Q: What surface does this antibody Fv cover on its target, a two-component response regulator from Sulfurovum sp.?

Target sequence: MSLKNFGAKTILIAEDDTFNMQLLQALLANISTFKTIPSYDGAEALEILNSSGTEIDMILLDIRMPIMTGEEFLKEIKGNTALSDIPVLVISVDQDNEAELREMGAVDFIQKPFDINDLEKKISAAFGESN

Starting Fv, heavy chain (HC, VH) and light chain (LC, VL): VH: QVQLVESGGGLVKPGGSLRLSCAASGFTFSNGFMSWVRQAPGKGLEWVGRILPKALNYTTDYAAPVKGRFTFSRDDSKNTLYLQMSSLKTEDTALYYCTTVYNDEGMFGDTEFYWGQGTLVTVSS VL: DIQMTQSPSSLSASVGDRVTITCRASQSISRNLNWYQQKPGKAPKFLIYASRTRYGGVPSRFRGSGSGTDFTLTISSLQPEDFATYYCQQDTYSSSTFGQGTKVEIK

Predicted starting complex, target first:
Amino acid sequence: MSLKNFGAKTILIAEDDTFNMQLLQALLANISTFKTIPSYDGAEALEILNSSGTEIDMILLDIRMPIMTGEEFLKEIKGNTALSDIPVLVISVDQDNEAELREMGAVDFIQKPFDINDLEKKISAAFGESN
Amino acid sequence: QVQLVESGGGLVKPGGSLRLSCAASGFTFSNGFMSWVRQAPGKGLEWVGRILPKALNYTTDYAAPVKGRFTFSRDDSKNTLYLQMSSLKTEDTALYYCTTVYNDEGMFGDTEFYWGQGTLVTVSS
Amino acid sequence: DIQMTQSPSSLSASVGDRVTITCRASQSISRNLNWYQQKPGKAPKFLIYASRTRYGGVPSRFRGSGSGTDFTLTISSLQPEDFATYYCQQDTYSSSTFGQGTKVEIK
């Protein structure tokens, strides 16, 4: 089952690694008609949201980023009423405290390593919960 | 040490076919985004196309001038990338480089970039 | 296709000069821009990725900047080994385009 049923959603991807960014964008292109907007650190992601936030339907957030960490980014957007309703799906590792991140406003988690099925399942569920 | 070694270049007539190989070592080949880039003598770099890793079903993308004439494939068990060229034209004359974008730890660690030294293809009547 | 336009196509400079090369994309590419150095008879050498991150071992005199459509490579004090041709590249999961190159020559 593909994410194509959700139509042309816009996903902001906050990920600092070139390989991971290309992998995520390619995986989403295979299973969806989503527009993906890359950002390579939390400050860049926030800048995009401040200028285009009403056009963003979901954020895929790698919690481990330079400059502005994913935790700092999550606090910024959830403390901003104009942006706080955007669902944030966190890409995490075993060492991350998912309970704490959920308290900070994360909707759900995609734990590394993940495959196309994990990605599809989590995004589909997050759109259902955010609506 | 990461190495990419291209081979199979040579002289071929217009309309002919040629198969290039790129032998890879020193990294986890199956994770790599693999590309071909060419450079005509005295000219700039031109992207030819890309083949995605196994996780993305080896999906391929080609530059417009070669679409329909060039086919990429890879054999991860042999750590080898292939370029099958057909209907060759004189404007395909170039040094063909194999390149990679990869992360040896999969979704962890840092991105690495490597280029081979190229193999020369000459298309001439 | 995304067009990448480099400027200038060539320049002459002396050791110690500051050199600036620009690259413009026909549409926004975020920070999906790489810089390469190529010397005659050699494969291109990676300098900068993601617009401004130096690849390992690249001297700090090389600096990249920009996002969206306008990008710059600056060499703060040109060294003898820096006389080469420089290329920008937009690079995504599905496609890539190179600029036409900038030849940096000894004056």

A: It covers a helical face running from target T18 to N30, exposing F19, L23, A26 and L27. Beside it lie an acidic patch at D41 and E44, and loops carrying D17, V93 and K112 to F114. Numbering is sequential along each chain. All structures, and all verdicts on whether a swap helps, harms or leaves binding alone, are computed rather than measured.

Q: What does HC N103K + LC R31N do?

A: The modelled interface deteriorates sharply, leaving no reliable pose. HC N103 lay against target F19, while LC R31 rested on Y40 and formed salt bridges with D41 and E44. Asparagine cannot supply that charge, and lysine may crowd F19, but either swap could be responsible.

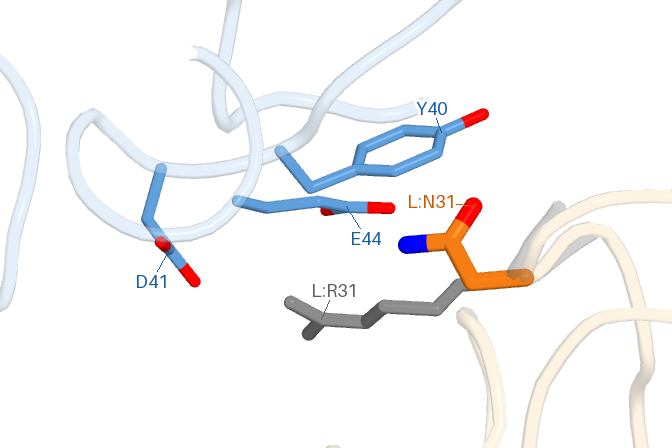
LC R31N near target Y40, D41 and E44, overlaid on the earlier pose, with the old side chain gray, the new one orange and target residues blue. Only one of the repeated predictions is pictured each time, with dashes for its possible hydrogen bonds; only those that persist from model to model count as bonds in the text.

Q: And HC L52N + HC T111V?

A: This mutant is expected to reduce affinity greatly, and its placement is uncertain. HC L52 only grazed target A26, but HC T111 hydrogen-bonded to D17 and to the backbone of T18 and F19. Valine has threonine's shape without its hydroxyl, a plausible cause that the pairing leaves unproven.

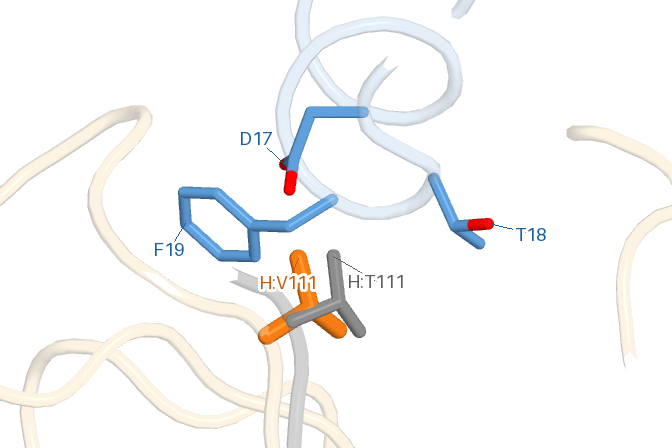
HC T111V overlaid on the earlier pose beside target D17, T18 and F19.

Q: How does LC Y93F fare?

A: The modelled interface deteriorates. The tyrosine lay along target Q22, Q25, A26 and A29, whereas phenylalanine sits against F19, Q22, L23 and A26, with a backbone hydrogen bond to Q22. Elsewhere, backbone bonds from HC M107 to target K112 and HC T111 to target D17 disappear, which may outweigh the new packing.

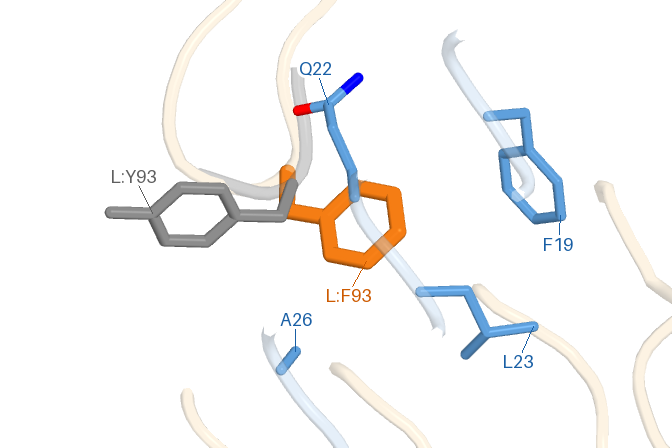
LC Y93F with target F19, Q22, L23 and A26, the old binder overlaid on the new pose.

Q: What about HC M107R?

A: A large drop in affinity is expected, with no dependable pose. The methionine nestled among target L23, K112, P113 and F114, its backbone bonding to N20 and K112. Arginine probably fits badly because it brings bulk and positive charge into a largely nonpolar site beside a lysine.

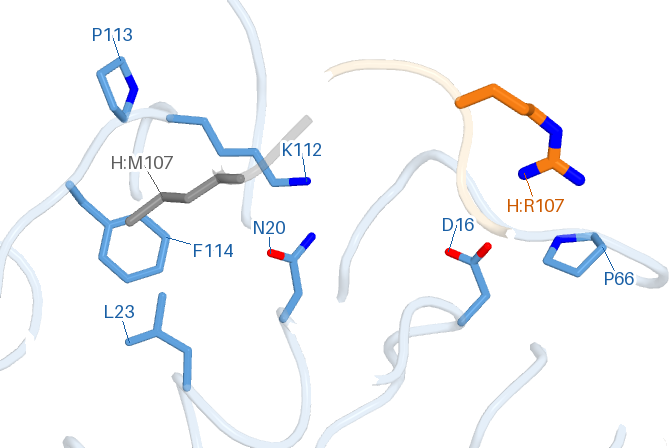
HC M107R overlaid on the earlier pose, with target residues including N20, L23, K112, P113 and F114.

Q: What happens with LC R52Y + LC D91G?

A: The modelled interface deteriorates severely, and no convincing arrangement emerges. Tyrosine cannot keep LC R52's salt bridge to target D41. LC D91 hardly reached target Q22, though glycine there could loosen its loop. The two effects cannot be separated.

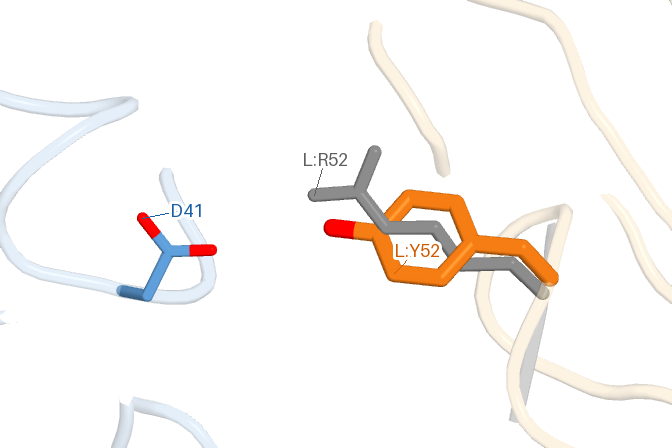
LC R52Y overlaid on the earlier pose near target D41.

Q: And HC M107N?

A: It is expected to reduce affinity. Asparagine keeps the packing on target F114 but loses L23, K112, P113 and both backbone bonds. LC D91 gains a backbone bond to target Q22, while LC S30 loses its bond to P38. A short polar side chain seems unable to fill methionine's space.

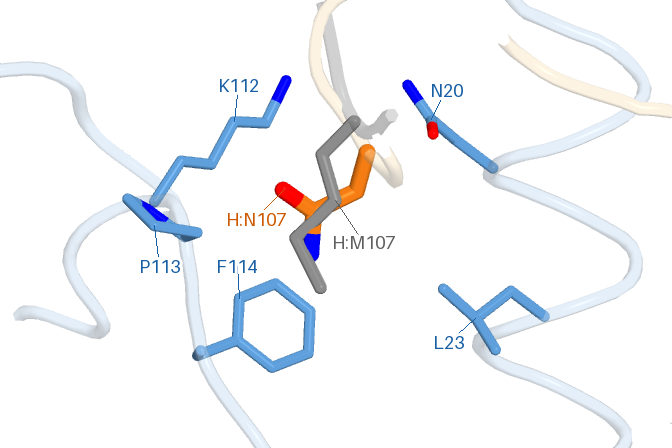
HC M107N among target N20, L23, K112, P113 and F114.

Q: What comes of HC G109N + LC Y93N?

A: Predicted affinity falls steeply, and the pose cannot be trusted. HC G109 just brushed target D17, and a side chain there may strain the loop. At LC 93, asparagine gives up the ring that covered target Q22, Q25, A26 and A29. Either change could matter.

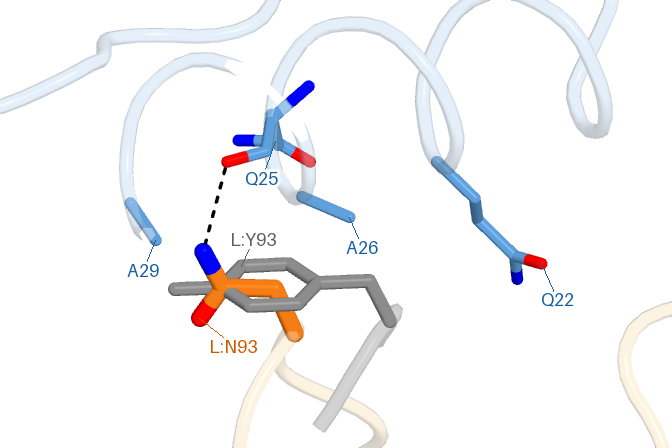
LC Y93N beside target Q22, Q25, A26 and A29.

Q: How about HC L56V + LC T92D?

A: The modelled interface improves, and this mutant becomes the incumbent. Valine preserves leucine's packing on target A26 and L27. The aspartate only skims Q22 and Q25, much as threonine skimmed Q22. HC N57 gains a hydrogen bond to target N30, while HC F113 leaves T18. The smaller valine may let its loop settle closer, but neither swap can claim the gain alone.

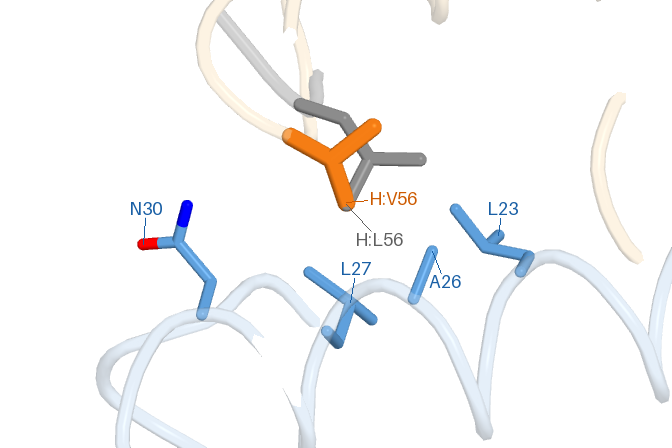
HC L56V with target L23, A26, L27 and N30.

Q: What does HC N103Q do to that incumbent?

A: It is expected to reduce affinity substantially. Glutamine trades packing on target F19 for a hydrogen bond to N20, and the binder shifts. HC V101, M107 and F108 find new packing, but HC M107 loses its backbone bonds to target N20 and K112, and HC F33 leaves Q22. One extra methylene apparently upsets the loop's fit.

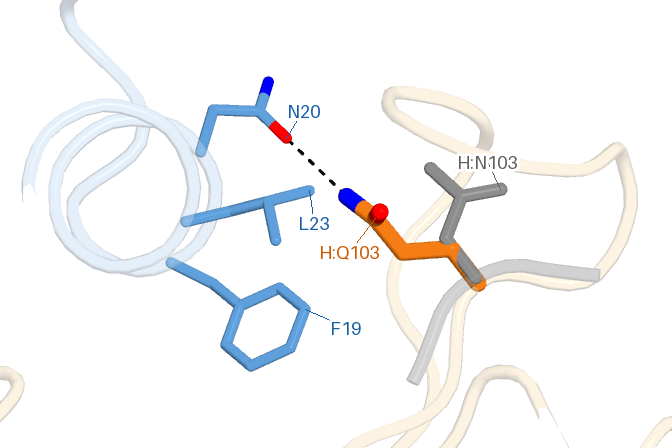
HC N103Q with target F19, N20 and L23, the old binder overlaid on the new pose.

Q: And LC S30Y?

A: This swap is expected to enhance affinity and is carried forward. In the incumbent, serine had only glancing contact with target P38, Y40 and E44. Tyrosine lies against I37 and P38, and HC F113 regains target T18. The broad ring probably covers nonpolar strand surface that serine could not.

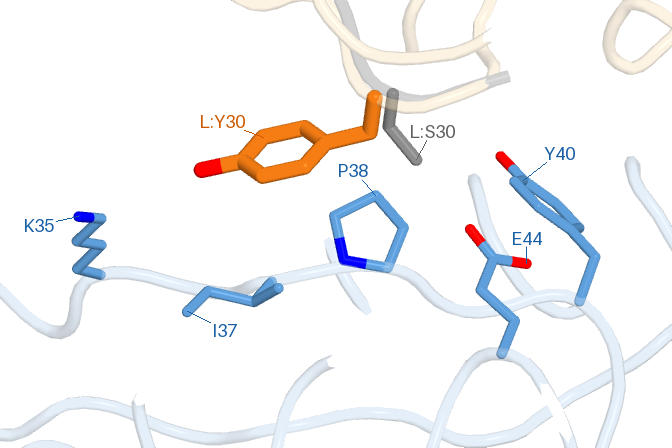
LC S30Y near target K35, I37, P38, Y40 and E44.

Q: What about HC N103Q + LC Y93F?

A: The modelled interface deteriorates relative to the incumbent. Glutamine stays on target F19 and adds a hydrogen bond to D17, and phenylalanine keeps tyrosine's contacts. However, the backbone bonds from HC M107 to target K112 and HC T111 to target D17 are lost. The new bond may come at the expense of existing ones.

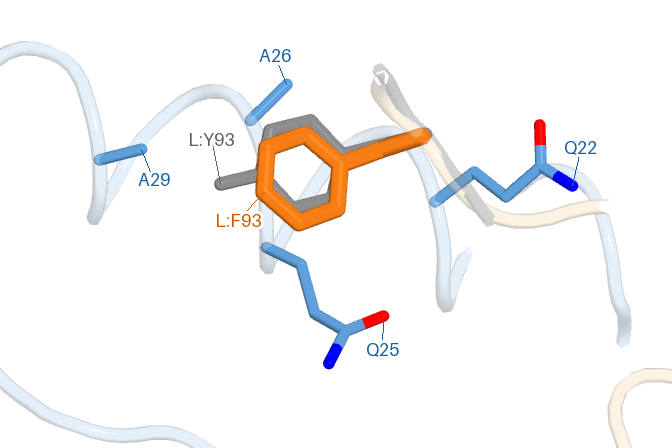
LC Y93F against target Q22, Q25, A26 and A29.

Q: And LC Y93F alone on this incumbent?

A: The modelled interface is essentially unchanged, so the incumbent stays. Both rings cover target Q22, Q25, A26 and A29, suggesting that the hydroxyl is dispensable here and that glutamine was the likelier problem in the preceding pair. The same swap hurt the starting design, so its effect appears to depend on background.

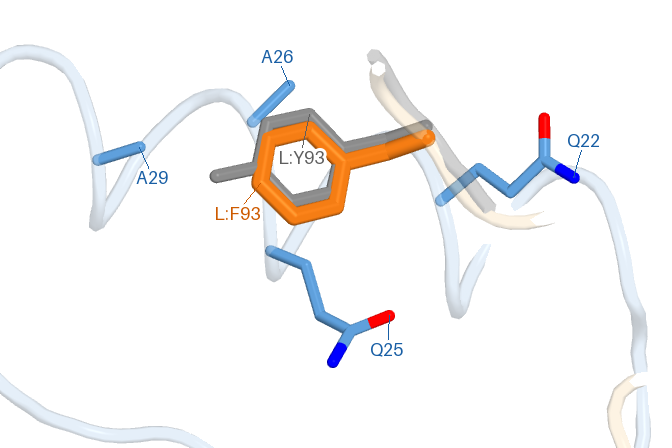
LC Y93F alongside target Q22, Q25, A26 and A29.

Q: What does HC P53I + HC E112V give?

A: The modelled interface improves, making this the incumbent. Neither old residue had a lasting target contact. Isoleucine now grazes target L23, and valine makes no stable contact. Elsewhere, HC V101 gains packing on target F19 and HC N103 bonds to D17 and N20, although HC M107 leaves L23. The benefit looks indirect, perhaps from reshaped loops or less negative charge near an acidic surface, and belongs to the pair.

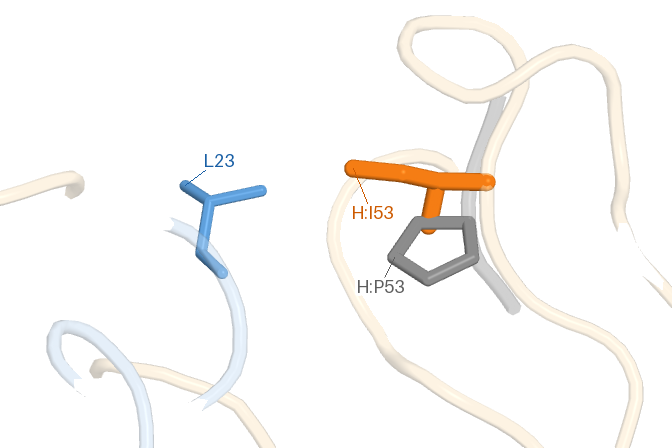
HC P53I near target L23.

Q: And HC M107L + LC Y30S?

A: Affinity is expected to fall. Leucine loses methionine's backbone bonds and its packing on target K112, P113 and F114, merely brushing R64. Serine gives up the packing on I37 and P38. HC F108 also leaves target V93 and K112, and HC N103 loses its bond to N20. Branched leucine may fit poorly, but undoing the helpful tyrosine clouds that reading.

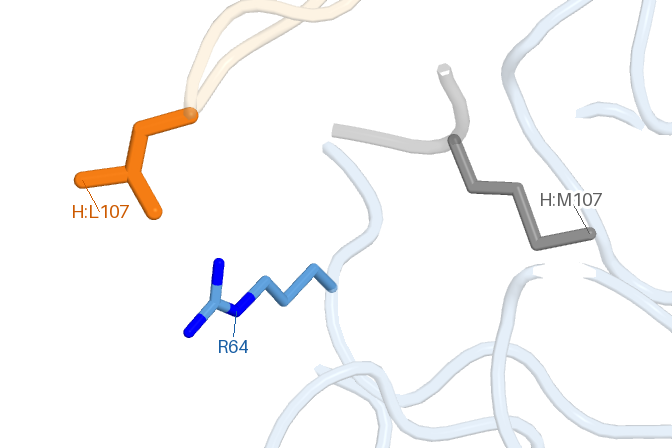
HC M107L near target R64, the old binder overlaid on the new pose.

Q: Which design comes out best overall?

A: The one carrying HC P53I + HC L56V + HC E112V + LC S30Y + LC T92D. Its interface is confidently modelled, and it is expected to enhance affinity greatly over the start.

Final sequences: VH: QVQLVESGGGLVKPGGSLRLSCAASGFTFSNGFMSWVRQAPGKGLEWVGRILIKAVNYTTDYAAPVKGRFTFSRDDSKNTLYLQMSSLKTEDTALYYCTTVYNDEGMFGDTVFYWGQGTLVTVSS VL: DIQMTQSPSSLSASVGDRVTITCRASQSIYRNLNWYQQKPGKAPKFLIYASRTRYGGVPSRFRGSGSGTDFTLTISSLQPEDFATYYCQQDDYSSSTFGQGTKVEIK

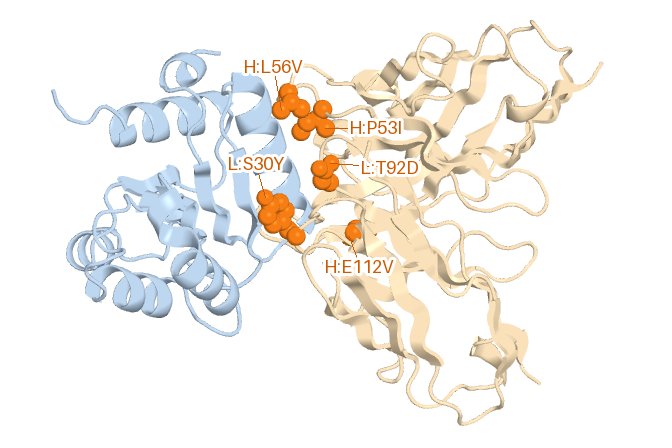
The whole final complex, with the target pale blue, the binder pale orange and side chains that differ from the start as orange spheres.

Q: So what does this target want from a binder?

A: The predictions favor a well-seated third HC loop. That means flexible, uncharged methionine at HC 107 and an aromatic at HC 108 against target K112 and P113, with short polar residues, HC N103 and T111, bonding around target D17 to N20. Along the helix they favor nonpolar packing from HC F33, V56 and V101, plus a ring at LC 93. Tyrosine at LC 30 suits target I37 and P38, and arginine at LC 31 complements D41 and E44.

They disfavor arginine or asparagine at HC 107 and a longer side chain at HC 103. On weaker evidence from paired swaps, they also argue against leucine at HC 107 and against removing the HC T111 hydroxyl, the HC 109 glycine, the LC 93 ring or the arginines at LC 31 and 52.